The target is the protein Abitram: MDCVKEQDPEATAPSVIDRYYTRWFRADMKEKPCEDHCVLQHSNRLCVVTLAETHPILQNGREIKSIDYKISNGCSRLNNKVSGKSKKGGQFLTEFAPLCKITCTDETEYTIYSCIRGRLLEVNESILEKPTLLLEKPSTEGYIAIILPKFEECKTITKDLLSREEFESVVSKRTVAQSLPS

The starting design is a 67-residue minibinder: QSPAEFAESLAASFPEEDREKFRQYVEAWKRRVGREPTNDEVYRLMGRILIKQIEQRIQEEERRRNQ

Co-folded model of the target and the binder:
């Protein structure tokens, strides 16, 4: 897997995304190399979970076979609304809660995680109908989920996340390691 | 703080031109559902609208740059 060659869309001048969000990252999710996730934190408390642009799904012209928000029997992120039982404002997620499974056409499966604690407000049903949104617009229309942290937890949920600069350092070290044959 | 006051306070986090669209989405939700939204339901609407407006802004800037 070539997880260290493709980064650098975030190294240039501030984008529209950076005017609205602070970016936070989890590198190598669950110790799986290069399975990087991004959390876009808005000043109104909303947090948007996306793939980081370094994620293997977004590399080398990959194509998506399926996206599934059913995590297990009896646990689906699609049933987050009040849907047959009293709702308490949505499912509460720990910071390593699985959100969905994405299968690529080569049959490789990736699990995408919440990255932060909070209440699940929404999952992106549009990528079920049009998976190319995930590939083409990963930070906007291709988002994975929207999470609302508790007000009192907003500064603690980012404590274990990487800043943009820290994440760039992690990615840079992958490139150096790859270029050193032994 | 009432749901209506909460929704208006969140609308202030949008540029002026987008606030009326947000209010329209909240009103459409009320008509369809038949009740006031909870704070979480307002946040859901805000999240969807925010994502769409950011994408529209990206496209507008790309269009200007390519002219």
């Amino acid at each position: 897997m070539d997880c260290v060659k493709e980064q650098d869309p975030e190294a240039t001048a501030p984008s529209v995304i950076d005017r609205y969000y602070t970016r936070w990252f989890r590198a190598d999710m669950k110790e799986k190399p290069c399975e990087d996730h991004c959390v876009l934190q808005h000043s109104n408390r909303l947090c948007v979970v996306t793939l980081a642009e370094t994620h293997p799904i977004l590399q080398n012209g990959r194509e998506i076979k399926s996206i599934d928000y059913k995590i297990s029997n009896g646990c689906s992120r699609l049933n987050n609304k009040v849907s047959g039982k009293s709702k308490k404002g949505g499912q509460f997620l720990t910071e390593f809660a699985p959100l969905c499974k994405i299968t690529c056409t080569d049959e490789t499966e990736y699990t995408i995680y919440s990255c932060i604690r909070g209440r699940l407000l929404e999952v992106n049903e549009s990528i079920l109908e049009k998976p190319t949104l995930l590939l083409e617009k990963p930070s906007t229309e291709g988002y994975i989920a929207i999470i609302l942290p508790k007000f009192e937890e907003c500064k603690t949920i980012t404590k274990d996340l990487l800043s943009r600069e820290e994440f760039e350092s992690v990615v840079s070290k992958r490139t150096v390691a790859q270029s050193l044959p032994s | 703080q009432s749901p209506a006051e909460f929704a208006e306070s969140l609308a202030a986090s949008f540029p002026e031109e987008d606030r009326e669209k947000f209010r329209q989405y909240v009103e459409a939700w009320k008509r369809r559902v038949g009740r006031e939204p909870t704070n979480d339901e307002v946040y859901r609407l805000m999240g969807r609208i925010l994502i769409k407006q950011i994408e529209q802004r990206i496209q507008e800037e790309e269009r200007r740059r390519n002219q």

The binder lays its third helix across a site built from Abitram's strands, loops and helices. There the target offers nonpolar and aromatic side chains, including Val16, Tyr20, Tyr21, Leu46, Val48 and Tyr143, along with the charged Arg19, Arg119, Glu122 and Lys137. All structures and binding outcomes described here come from computation, and none has been measured.

Q: With the starting design as the current lead, how does I58Y fare?

A: It ranks worse. Ile58, on binder helix 3, rests against the target's Val16 and Ile17, whereas tyrosine only grazes Val16. The large ring probably fits this small aliphatic patch less well.

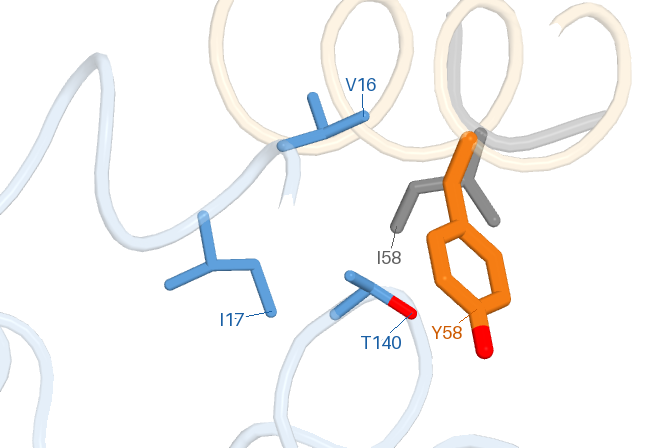
I58Y is shown with the old side chain in gray, the new one in orange and target residues Val16, Ile17 and Thr140 in blue. Throughout, dashed lines are the polar contacts of just the one model drawn; the text counts only contacts that most of the models share.

Q: What does E61L do, one turn further along the helix?

A: This variant also ranks worse. The binder's Glu61 touches target Val16 and forms a salt bridge with target Arg19. Leucine trades both for target Ala11, and the lost charge pair plausibly outweighs that nonpolar contact.

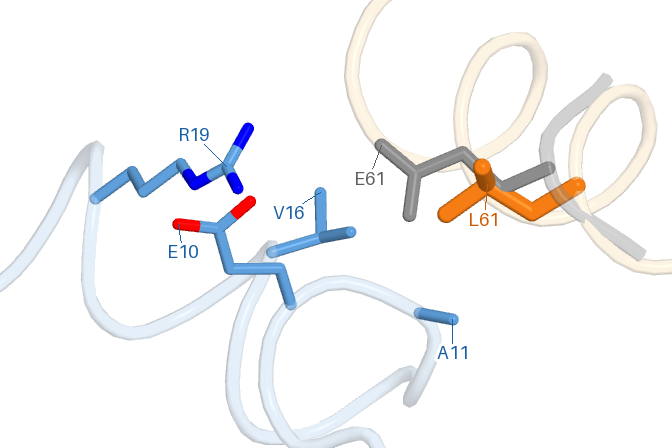
E61L is shown with target Glu10, Ala11, Val16 and Arg19.

Q: How does R44W, early in helix 3, compare?

A: It ranks far worse. The binder's Arg44 donates a hydrogen bond to the backbone of target Leu121. With tryptophan the complex cannot be modelled reliably, so the cause is uncertain, but a rigid ring may be unable to mimic arginine's flexible reach.

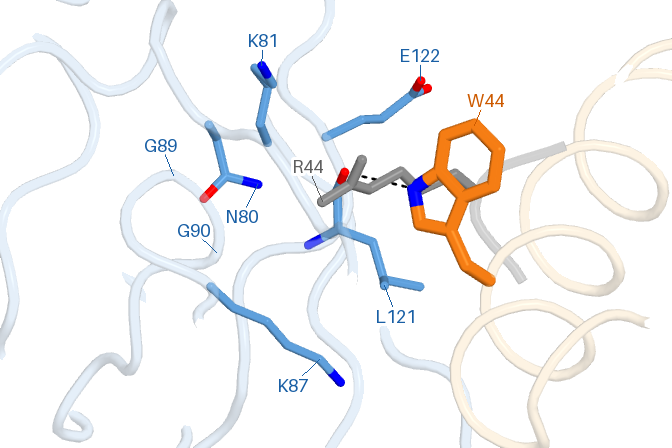
R44W is shown with target residues including Asn80, Gly89, Leu121 and Glu122.

Q: What happens when L50I and Q59I are combined in helix 3?

A: The pair ranks far worse. In the lead, Leu50 nestles among the target's Tyr20, Tyr21 and His42, while binder Gln59 just brushes target Lys137. The variant has no dependable placement, and this comparison cannot separate the two substitutions.

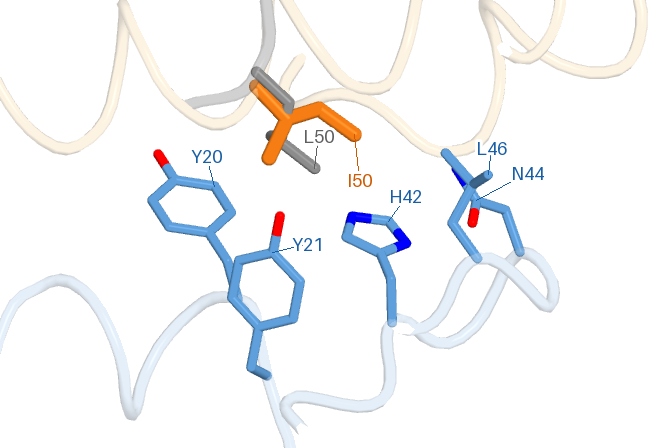
L50I is shown with target Tyr20, Tyr21, His42, Asn44 and Leu46.

Q: And L50I alone?

A: It ranks worse than the lead. Isoleucine keeps target Tyr21 and His42 but loses Tyr20, perhaps because it branches closer to the backbone than leucine. The drop is smaller than for the pair, suggesting that Q59I adds a cost in that combination.

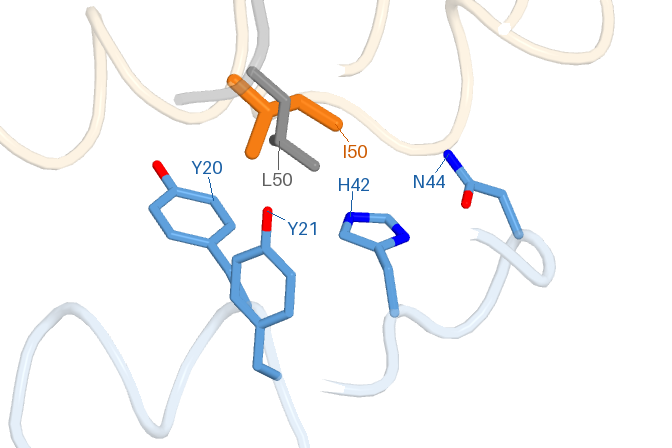
L50I is shown with target Tyr20, Tyr21, His42 and Asn44.

Q: What is the effect of I51A, at the neighbouring position?

A: The variant ranks far worse. The binder's Ile51 sits among target Val48, Thr140, Tyr143 and Ile146, and with alanine no trustworthy complex emerges. The starting design apparently depends on nonpolar contact that a methyl group cannot supply.

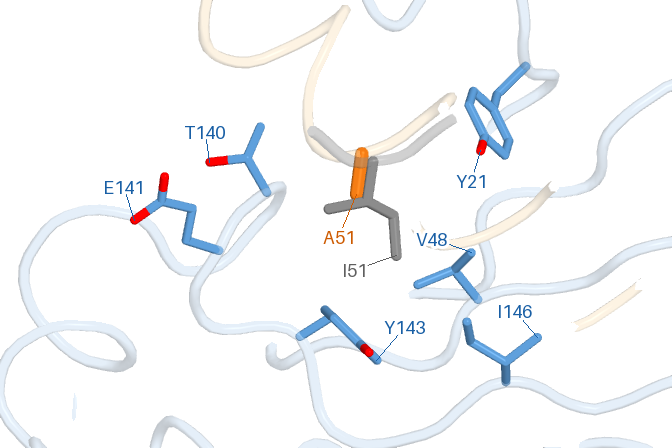
I51A is shown with target residues including Val48, Thr140, Tyr143 and Ile146.

Q: Where does Q53I, also in helix 3, place?

A: It ranks better and becomes the current lead. The binder's Gln53 has no lasting contact with the target, but isoleucine lies against target Tyr20, and binder Asp18 gains a hydrogen bond to the same tyrosine. Covering the ring with a nonpolar side chain likely contributes to the gain.

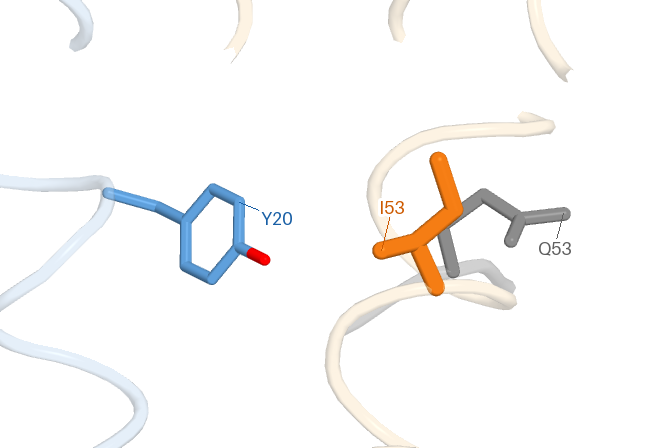
Q53I is shown beside target Tyr20.

Q: With Q53I carried forward, what follows from L50F plus R57A?

A: Together they rank far worse. Phenylalanine meets the same target residues as leucine: Tyr20, Tyr21 and His42. Binder Arg57 only skims target Val16 and Tyr20, and alanine settles against Val16. These contacts do not explain so large a drop, and neither substitution can be singled out.

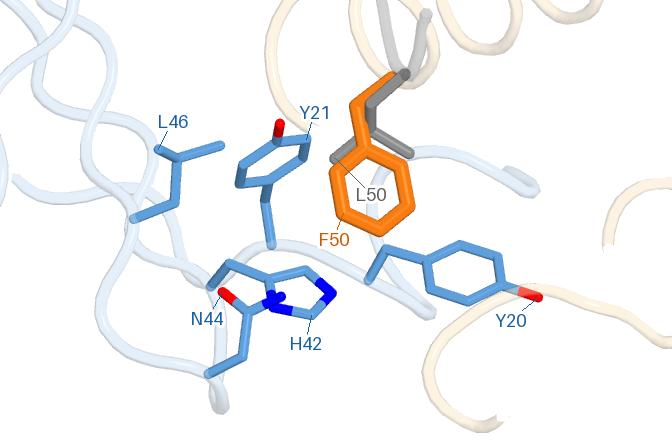
L50F is shown with target Tyr20, Tyr21, His42, Asn44 and Leu46.

Q: How do I49F and I54V fare together in helix 3?

A: The variant ranks better, and both substitutions join the current lead. Binder position 49 makes no consistent target contact with either side chain, and valine at 54 retains isoleucine's target partners Tyr20, Tyr21 and Thr140. Elsewhere, binder Arg44 gains contact with target Leu121 as binder Asp40 loses it. The helix may sit slightly differently, but the credit cannot be divided.

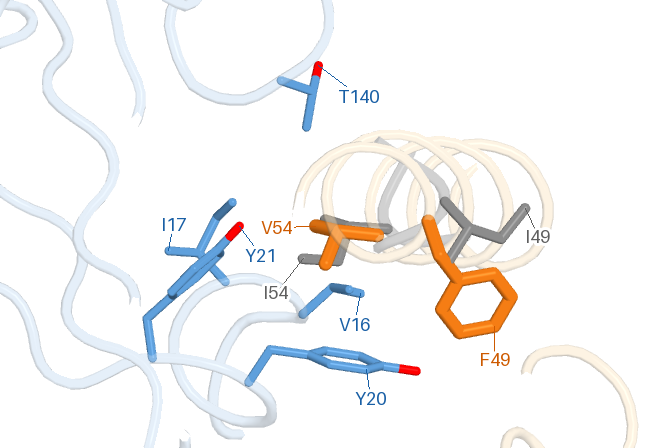
I54V and I49F are shown with target Val16, Ile17, Tyr20, Tyr21 and Thr140.

Q: What about F14L, in the loop after the binder's first helix?

A: It ranks better and is kept in the current lead. Both side chains make only glancing contact with target His42, and some contacts elsewhere disappear, including that of binder Leu50 with target Tyr20. The interface offers no clear explanation, though leucine might suit the binder's own fold.

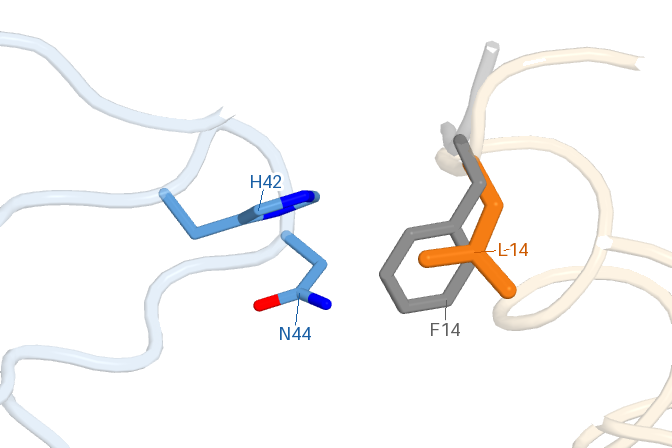
F14L is shown with target His42 and Asn44.

Q: How does this lead respond to R57P?

A: The result ranks far worse. Binder Arg57 now leans on target Tyr20, while proline touches target Val16 instead. Proline lacks the backbone amide hydrogen that a helix uses for hydrogen bonding, so distortion of helix 3 is a likely cause.

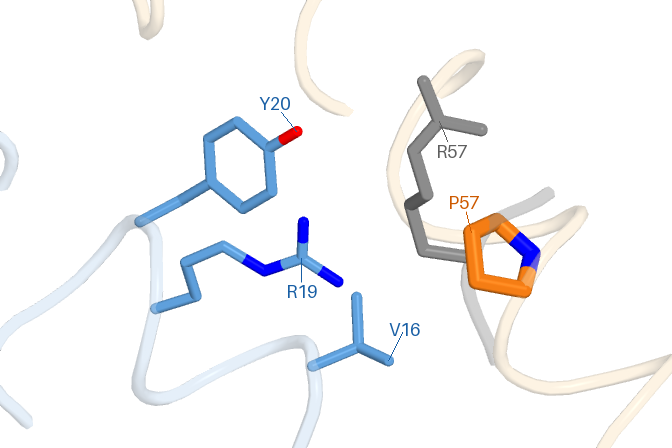
R57P is shown with target Val16, Arg19 and Tyr20.

Q: What comes of pairing L14P with R48E?

A: This variant ranks far worse. Arg48, on binder helix 3, forms a salt bridge with target Glu122, and glutamate puts two negative charges side by side instead. Proline at binder position 14 stays at the fringe of target His42, as leucine does. Repulsion is a plausible cause, although the stiffer loop may also contribute.

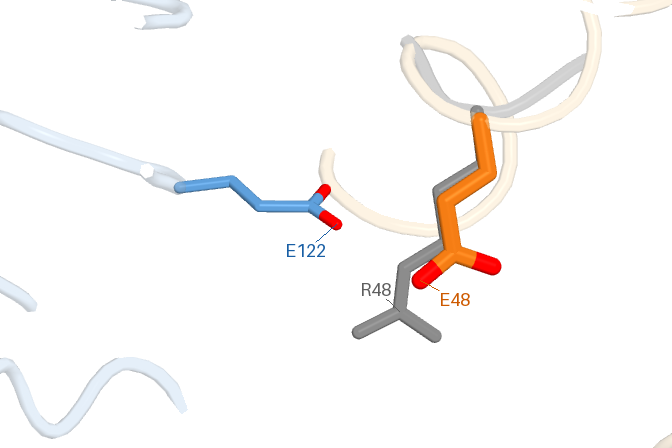
R48E is shown beside target Glu122.

Q: Where does I58H stand against the current lead?

A: It ranks about the same and is not adopted. Binder Ile58 rests on target Val16, which histidine scarcely reaches. Histidine may be tolerated where tyrosine is not because it is smaller, or because isoleucine in this lead no longer has a contact with target Ile17 to lose.

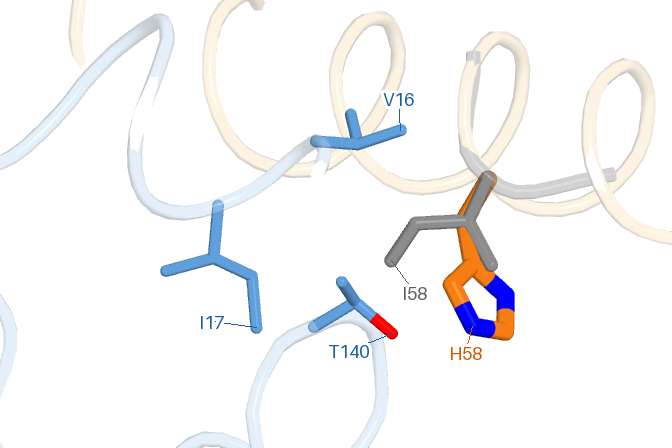
I58H is shown with target Val16, Ile17 and Thr140.

Q: What do L14P and D18G do together?

A: They rank far worse. Asp18, on binder helix 2, touches and hydrogen-bonds to target Tyr20, and glycine does neither. Proline loses the faint contact with target His42, and binder Ser13 and Tyr43 lose their hydrogen bonds to target Asn44. Both substitutions alter backbone flexibility and may reshape this region. L14P is never tested alone, so its share is unknown.

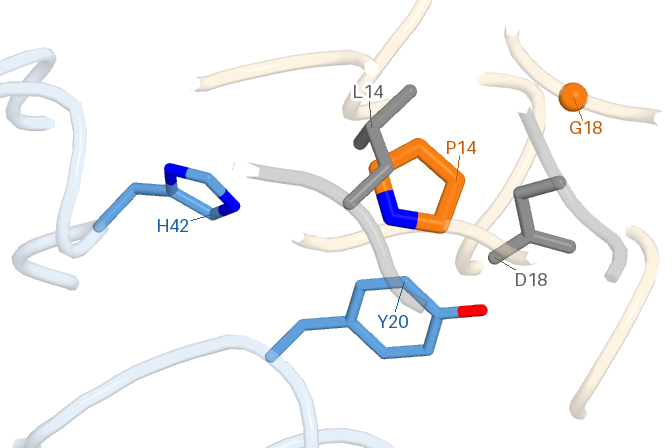
D18G and L14P are shown with target Tyr20 and His42.

Q: How does I51A fare when made in the current lead?

A: It ranks about level, and the lead keeps Ile51. Isoleucine contacts target Val48, Thr140 and Tyr143, while alanine retains only Tyr143. Meanwhile, binder Leu50 picks up target Tyr20 and binder Val54 picks up target Ile17. The same substitution is very costly in the starting design, so the intervening changes seem to make the binder less reliant on this side chain.

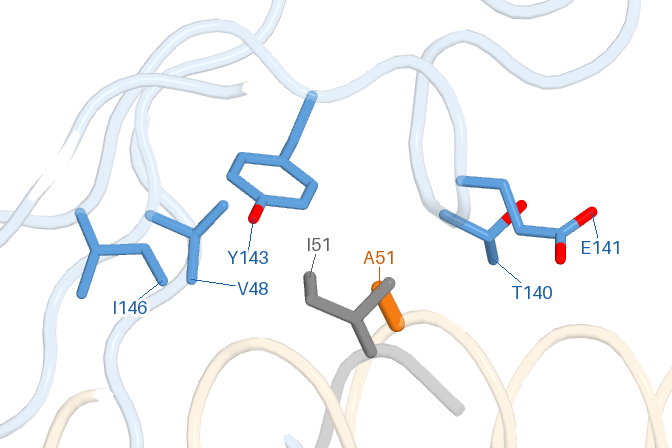
I51A is shown with target Val48, Thr140, Glu141, Tyr143 and Ile146.

Q: What is the outcome of I51E with Q59I?

A: The pair ranks far worse. The binder shifts on the target, and neither new side chain holds a contact. Glutamate would bring a charge into the largely nonpolar patch around target Val48 and Tyr143, which is probably more disruptive than shortening the side chain. Q59I, which gives up a marginal contact with target Lys137, may share the responsibility.

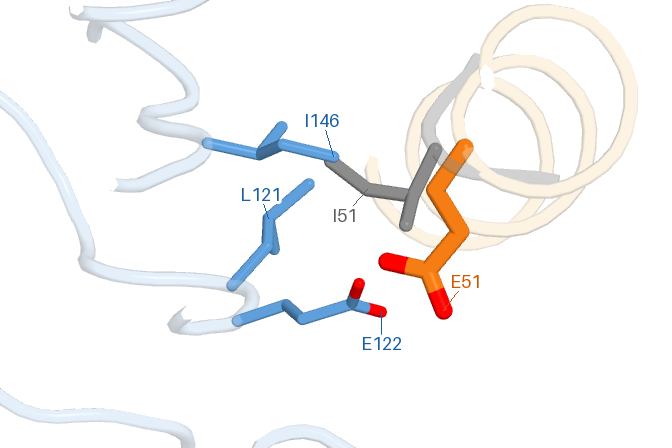
I51E is shown with target Leu121, Glu122 and Ile146, with the old binder laid onto the new pose.

The best design overall carries F14L, I49F, Q53I and I54V, ranks far better than the start and has a confidently predicted interface: QSPAEFAESLAASLPEEDREKFRQYVEAWKRRVGREPTNDEVYRLMGRFLIKIVEQRIQEEERRRNQ

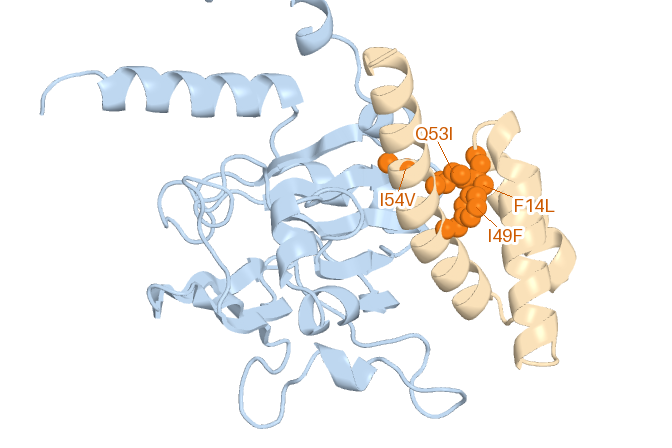
The whole final complex has the target in pale blue, the binder in pale orange and the side chains that differ from the start as orange spheres.

Against Abitram, the predictions favor a continuous helix with a nonpolar middle. On the binder, that means leucine at 50 against target His42, isoleucine at 53 against target Tyr20, and a compact aliphatic residue at 54, where valine is favored together with Phe49. Binder Ile51 covers the patch around target Val48 and Tyr143, though alanine is tolerated in the later background. Binder Tyr43 and Met46, never varied, cover target Leu46, and binder Ile58 meets target Val16. In the binder's loop, leucine is preferred to phenylalanine at 14.

Around this core, the predictions favor keeping the polar partners: binder Arg44 for the backbone of target Leu121, binder Arg48 for target Glu122, and binder Asp18 for target Tyr20, although the latter two are changed only in double variants. Glutamate is preferred to leucine at binder position 61, and the untested binder Asp40 and Glu55 pair with target Arg119 and Lys137, respectively. The rankings argue against tryptophan at binder position 44, isoleucine at 50, proline at 57 and tyrosine at 58. On the weaker evidence of paired substitutions, they also discourage acidic residues at 48 or 51, proline at 14, glycine at 18, isoleucine at 59, and L50F combined with R57A.